Interviewer: The target is an HTH hxlR-type domain-containing protein from Pseudomonadota.

Target sequence: MKASAPHKDLRGSAQSPAPQPDKPGEGHTAALPHTPSNCRDISAMLARIGDKWSIQVISRLGAGPMRFSALKREVGTISQKMLTQTLRHLERDGFVTRTVTPDRPPRVDYALTPLGRDLLCPVEALAQWTLANRHRIETARAAFDAATTEP

Starting minibinder: PSDEPISLTQEEKDEYRKALEEGDEDAADLLEFVIVRRRGKNPRQARQLWREALEIRDAFRARQ

This is the structural model for those sequences.
Amino acid sequence: MKASAPHKDLRGSAQSPAPQPDKPGEGHTAALPHTPSNCRDISAMLARIGDKWSIQVISRLGAGPMRFSALKREVGTISQKMLTQTLRHLERDGFVTRTVTPDRPPRVDYALTPLGRDLLCPVEALAQWTLANRHRIETARAAFDAATTEP
Amino acid sequence: PSDEPISLTQEEKDEYRKALEEGDEDAADLLEFVIVRRRGKNPRQARQLWREALEIRDAFRARQ
Repeated sequence: MKASAPHKDLRGSAQSPAPQPDKPGEGHTAALPHTPSNCRDISAMLARIGDKWSIQVISRLGAGPMRFSALKREVGTISQKMLTQTLRHLERDGFVTRTVTPDRPPRVDYALTPLGRDLLCPVEALAQWTLANRHRIETARAAFDAATTEP
Repeated sequence: PSDEPISLTQEEKDEYRKALEEGDEDAADLLEFVIVRRRGKNPRQARQLWREALEIRDAFRARQ
């Protein structure tokens, strides 16, 4: 029984060489036009779109800031380890911030950045395109599966 | 404009249930996202729509 499993496309590694300077120039107080520090890499965006947990997290945070436990509960089947990893990736890419309110005890909230909120528009457009074209995708998948299931 | 209550329409519920019945969780996820994005005009409405979709998914899972 040979596994003719479909080859998983290697996701574009997050090799976005975009610099992320978030400090002023050394010794300078006047700012010249700066390079954006947020992630604008199309590869990073496509990687987030292909990651179901990232989209579900971003979707929930679109309704406002949330603590970790509330987010885990609302996404449902996600593990604590996966949610931690997903939030770290989203934070690294500039889509999510982690805010500590210095209170007693400290309060930690996750929220979308402006860049993360802006991401909702192109994701929605892609989701709508995908839903509108489901039948074409399903037909192609069925044809492929029939050819590989009956060798 | 006040925070008016909002609910999934019957058509939205039916489309969502159909995706679940077909075992197409990706379609269900996309439908949920699109509906909440289009109709949740503020955080309260978005959470109401999201919770209603979650209730449908939980009820479906309980029936297997």

All structures and outcomes here are computed predictions, so real binding may differ. How does R47H/R61L, in the binder's third helix, fare?

Designer: It ranks lower than the start. Binder R47 originally rests against target A63, and R61 grazes target T77. The variant cannot be placed reliably, so neither substitution can be singled out.

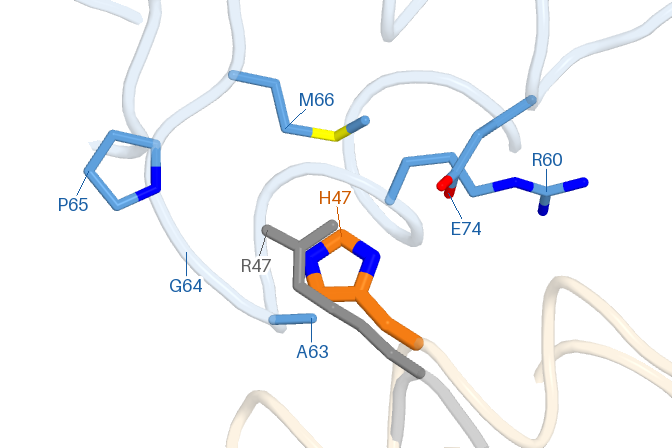
R47H beside target R60, A63 and E74, with the old side chain gray, the new one orange and target residues blue. Throughout, dashed lines are the polar contacts of just the one model drawn; the text follows the consensus of the predictions, so the two can differ.

Interviewer: What about L30W/E32D, in the second helix?

Designer: Predicted affinity falls sharply, with no dependable pose. Binder L30 normally sits against target A127, T130 and L131, while E32 forms a salt bridge with target R60. Tryptophan may be too bulky, and aspartate too short.

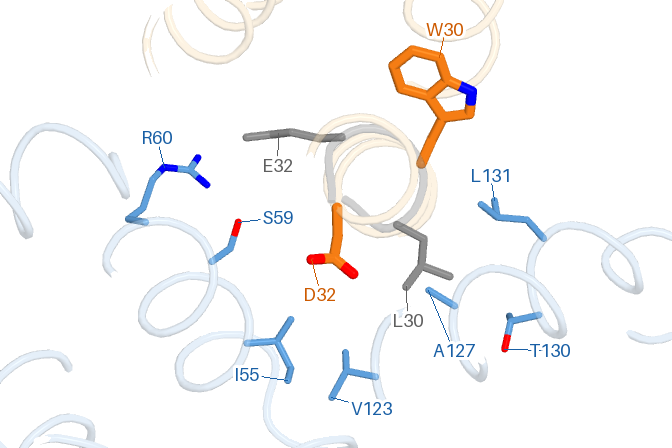
L30W/E32D overlaid on the earlier pose, with target R60, A127, T130 and L131.

Interviewer: And G40A/L54A?

Designer: It ranks higher and becomes the current lead. Neither loop position 40 nor third-helix position 54 touches the target consistently, before or after. Binder W50 gains contact with target A63, but the contacts do not clearly explain the improvement.

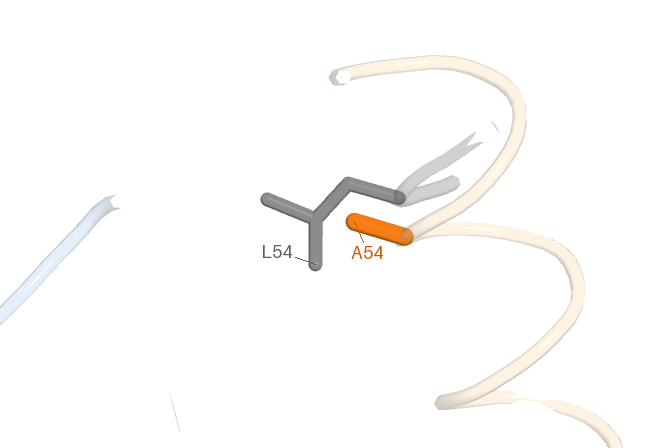
L54A, with no target residue near enough to draw.

Interviewer: What does F33H/W50Y do to that lead?

Designer: Computed binding goes far down, and the placement becomes uncertain. Binder F33 lies in a largely nonpolar patch including target I55, L120 and V123, while W50 covers target S59, R60 and A63. Histidine is more polar and tyrosine smaller than the rings they replace, so either could weaken packing.

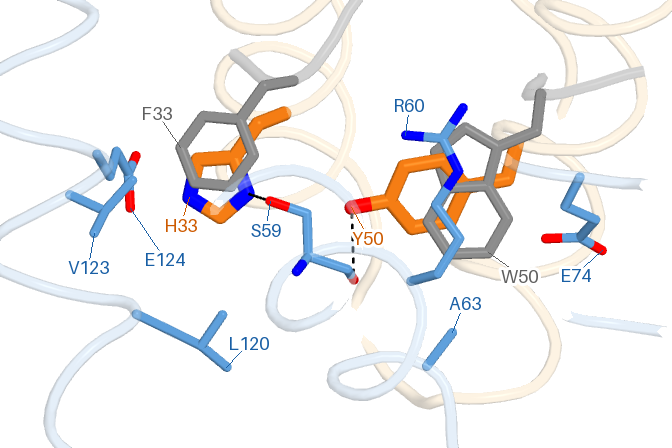
F33H/W50Y among target S59, R60, A63, L120 and V123.

Interviewer: How about L30F/L31Y?

Designer: It is far inferior by the score. Both second-helix leucines contact target L131 in the starting design. Aromatic rings may crowd that helical surface, although there is no trustworthy pose to confirm it.

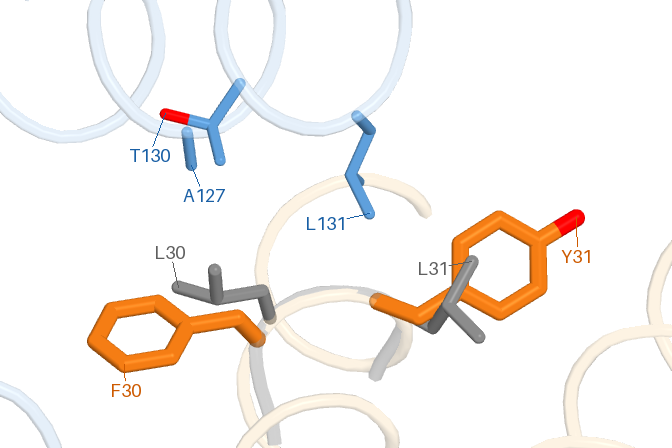
L30F/L31Y facing target A127, T130 and L131.

Interviewer: What happens with P43A/W50T?

Designer: The predicted effect is strongly negative. Alanine only skims target A63, where proline sits snugly. Threonine gives up the tryptophan's contacts with target S59, R60 and A63 and merely brushes E74. The third helix seems to lose much of its packing surface.

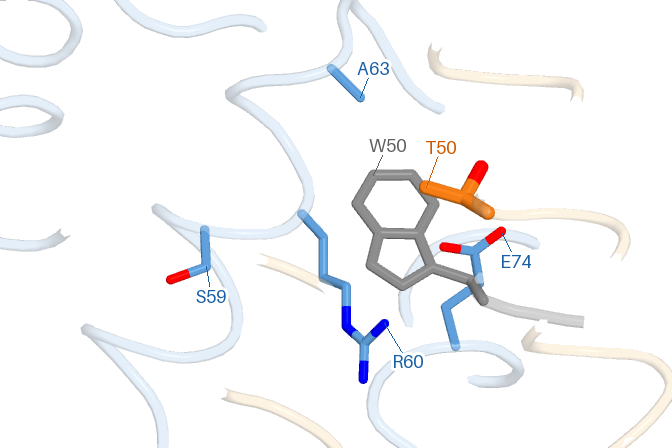
W50T with target S59, R60, A63 and E74.

Interviewer: And A27T/L30A, in the second helix?

Designer: Predicted affinity falls. Position 27 meets target R134 either way. Alanine at 30 still touches target A127 and L131 but loses T130, and binder F33 loses target A127. Taken with the aromatic variants, this suggests that leucine's intermediate size suits position 30.

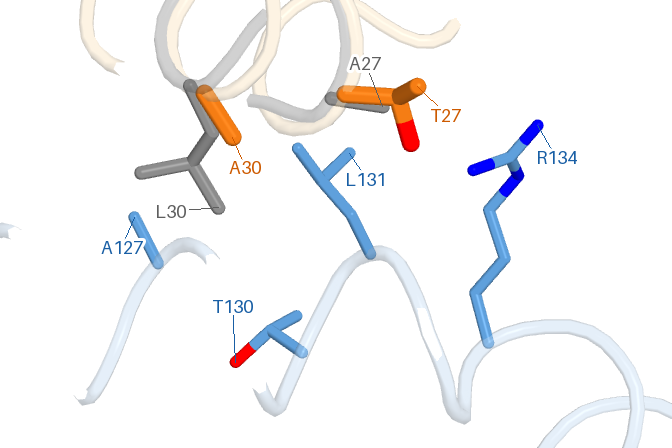
A27T/L30A near target A127, T130, L131 and R134.

Interviewer: Where does E22Q/R37V rank?

Designer: Much lower, without a settled pose. In the current lead, first-helix E22 pairs with target R134, while second-helix R37 lies along target L120 and forms a salt bridge with E124. Removing both charges probably sacrifices those pairings, and valine lacks arginine's reach.

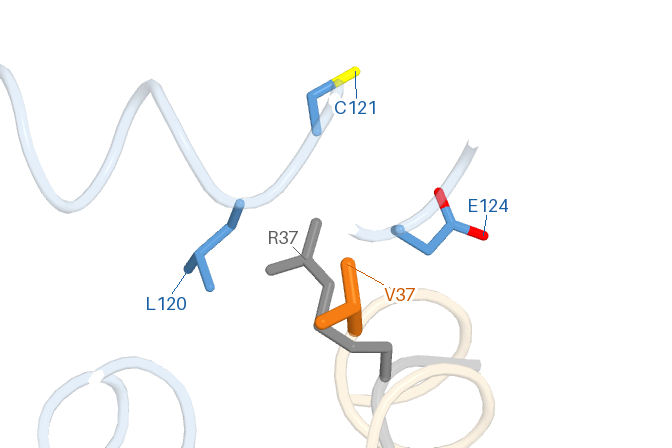
R37V beside target L120, C121 and E124.

Interviewer: What about E22W/L30F?

Designer: Computed binding drops steeply, leaving the arrangement unclear. Tryptophan cannot reproduce the salt bridge to target R134, and phenylalanine again puts a ring where leucine fits against target A127, T130 and L131. Either could be responsible.

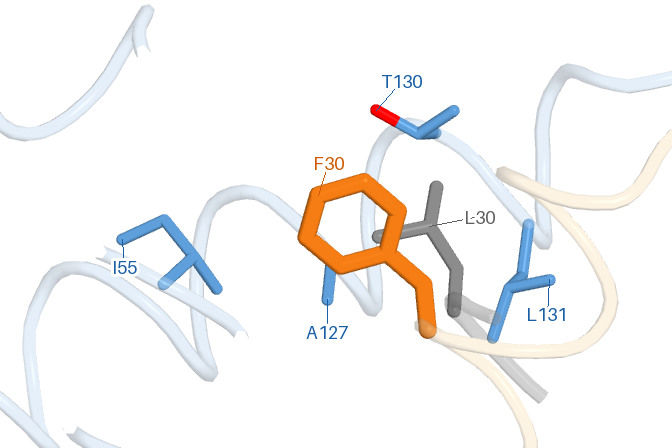
L30F with target I55, A127, T130 and L131.

Interviewer: How does E32W/R47L compare?

Designer: It ranks far below the current lead and has no reliable pose. It removes binder E32's salt bridge to target R60 and replaces R47, which lightly touches target A63 and E74. Two hydrophobic replacements may suit this charged neighborhood poorly.

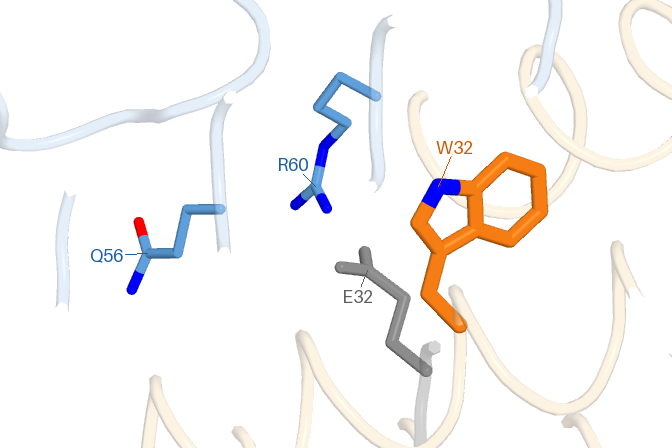
E32W near target Q56 and R60.

Interviewer: And E25Y/V34N, both in the second helix?

Designer: Predicted affinity falls a long way, and the binder's position is uncertain. Binder E25 only grazes target K52, whereas V34 nestles against target A127, Q128 and L131. Putting polar asparagine there is a plausible cost, though the tyrosine may contribute.

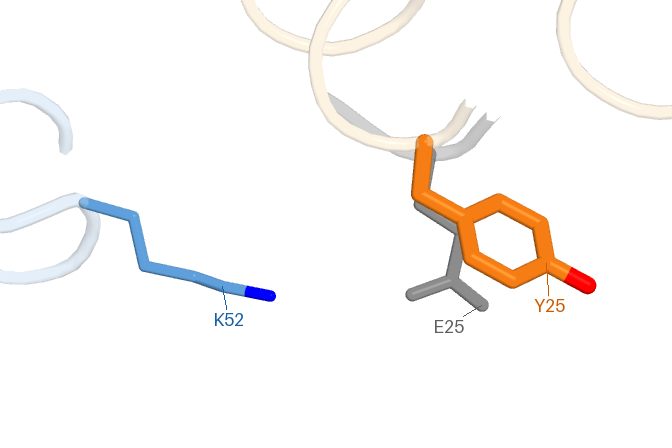
E25Y superimposed on the earlier pose, beside target K52.

Interviewer: What comes of D29F/E32G?

Designer: Computed binding goes up, making this the current lead. Aspartate at second-helix position 29 barely reaches target K52 and Q56, but phenylalanine spreads across I55, Q56, S59 and R60. Glycine gives up the salt bridge to target R60, so the added packing may outweigh that loss. Elsewhere, binder A46 and R47 settle against target A63 as W50 leaves it, and binder R57 gains a hydrogen bond to the backbone of target R73.

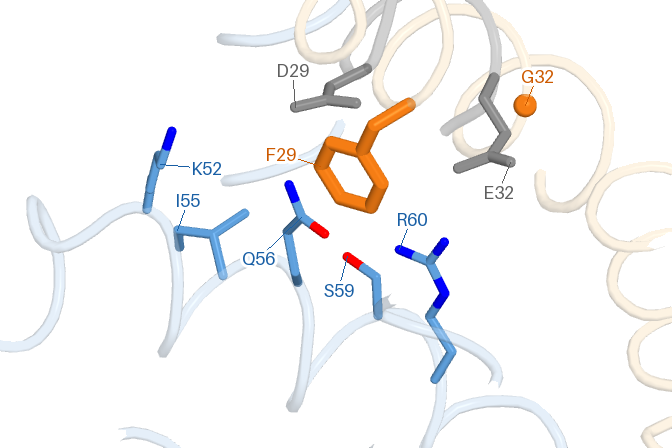
D29F/E32G with target K52, I55, Q56, S59 and R60.

Interviewer: From there, what does R47W/R57N do?

Designer: The predicted effect is large and negative. In the current lead, R47 hydrogen-bonds to the target backbone at R60 and G64, touches A63 and M66, and pairs with E74. Binder R57 bonds to the target backbone at R73 and E74. Tryptophan only skims target A63, and asparagine makes no lasting contact, suggesting that long, charged hydrogen-bond donors suit these third-helix positions.

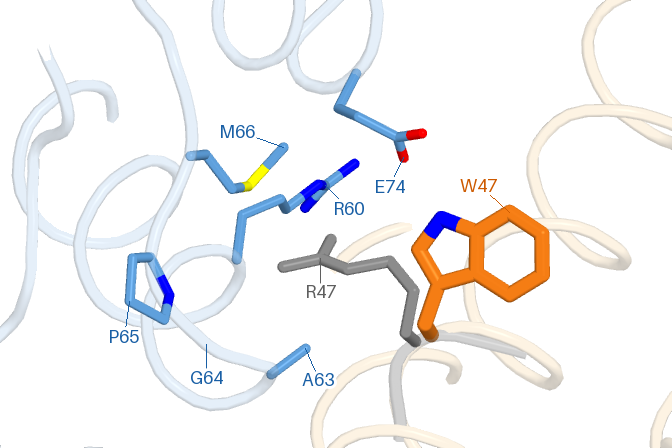
R47W beside target R60, A63, G64, M66 and E74.

Interviewer: How about F29M/F33N?

Designer: By the score it is greatly inferior, with no dependable placement. Binder F29 covers the target helix from I55 to R60, while F33 spans target S59 and the helix carrying L120 and V123. Flexible methionine and small, polar asparagine probably cannot replace those broad nonpolar faces.

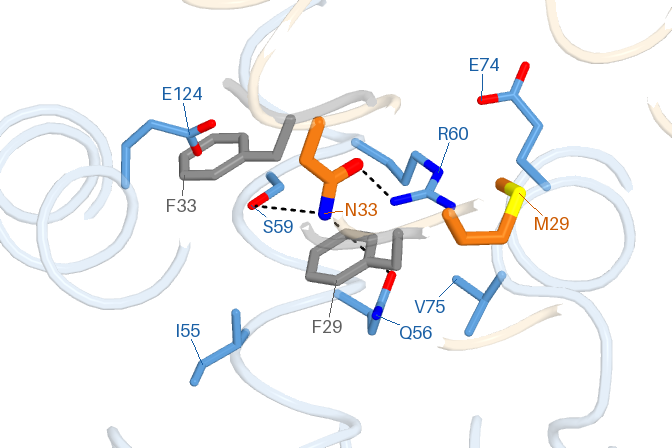
F29M/F33N among target I55, Q56, S59, R60 and E124.

Interviewer: And R47Y/R61S?

Designer: This variant ranks lower. Tyrosine brushes target A63 and E74 without arginine's backbone hydrogen bonds or salt bridge, and serine loses faint contacts with target G76 and T77. Binder R51 now pairs with target E74 but also approaches the target's positive R73, which may limit the compensation.

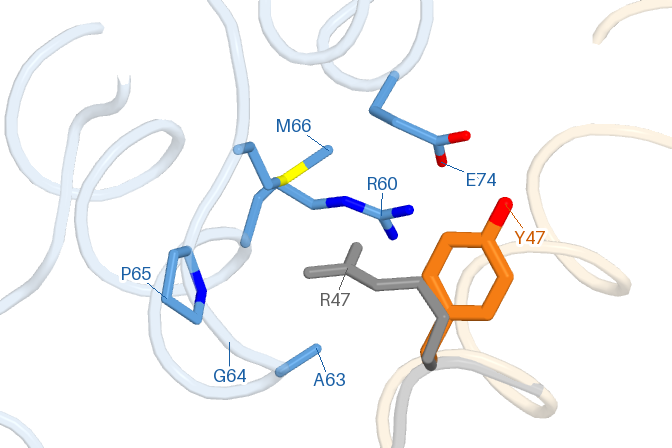
R47Y near target R60, A63, G64, M66 and E74.

Interviewer: What is the result of A27E/A54L?

Designer: Predicted affinity rises, and both substitutions enter the current lead. Alanine at 27 hardly touches target L131, whereas glutamate lies against target R134 and forms a salt bridge. Position 54 returns to leucine, which reaches target E74 where alanine has no steady contact. Either gain could offset the contacts lost between binder F33 and target A127, and between binder W50 and target S59. Leucine lacks its new contact in the starting design, so its role seems to depend on context.

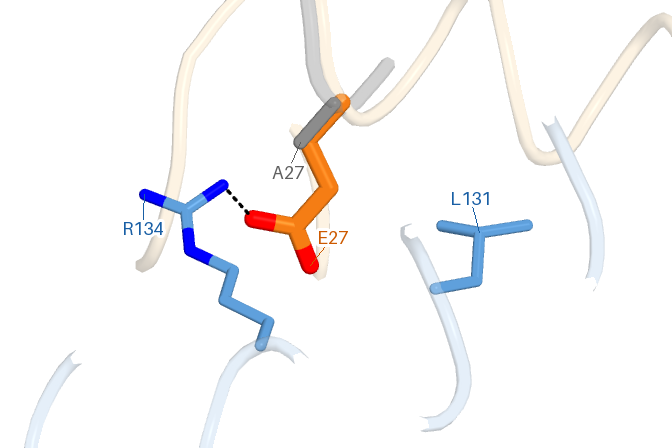
A27E with target L131 and R134.

Interviewer: And F33I/R57W?

Designer: Computed binding goes down sharply. Isoleucine keeps target S59, V123 and E124 but trades L120 for A127. Tryptophan leans on target R60, relieving a close approach of like charges, yet forfeits the hydrogen bonds to the target backbone at R73 and E74. The losses apparently outweigh the gains.

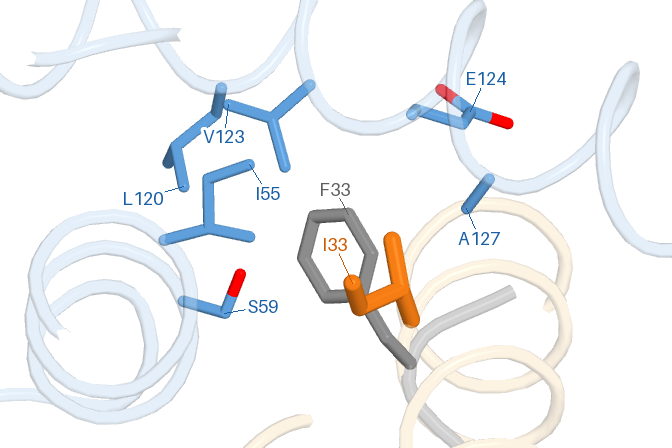
F33I among target S59, L120, V123, E124 and A127.

Interviewer: Which design ranks best overall?

Designer: The one carrying A27E/D29F/E32G/G40A, with its original L54 restored. It ranks far higher than the start, and its interface is predicted with confidence.

Final sequence: PSDEPISLTQEEKDEYRKALEEGDEDEAFLLGFVIVRRRAKNPRQARQLWREALEIRDAFRARQ

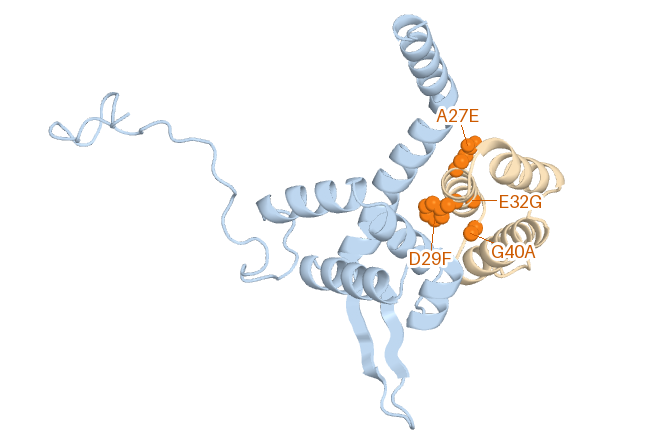
The whole final complex, with the target pale blue, the binder pale orange and side chains that differ from the start as orange spheres.

Interviewer: What does this target want from a binder?

Designer: The predictions favor a hydrophobic face on the second helix. That means aromatic F29 and F33 against the target surface around I55, S59, L120 and V123, and medium-sized aliphatic L30 and V34 against target A127 and L131. Around this core, binder D26, E27 and R37 pair with target K52, R134 and E124, respectively.

On the third helix, they favor a broad W50 against target R60, compact P43 and A46 at target A63, L54 beside target E74, and arginines at 47 and 57 that reach the target backbone.

Because the substitutions come in pairs, each positional preference is an inference. With that caution, the predictions argue against rings or alanine at binder position 30, polar residues at 33 or 34, smaller side chains at 33 or 50, and replacing the arginines at 37, 47 or 57.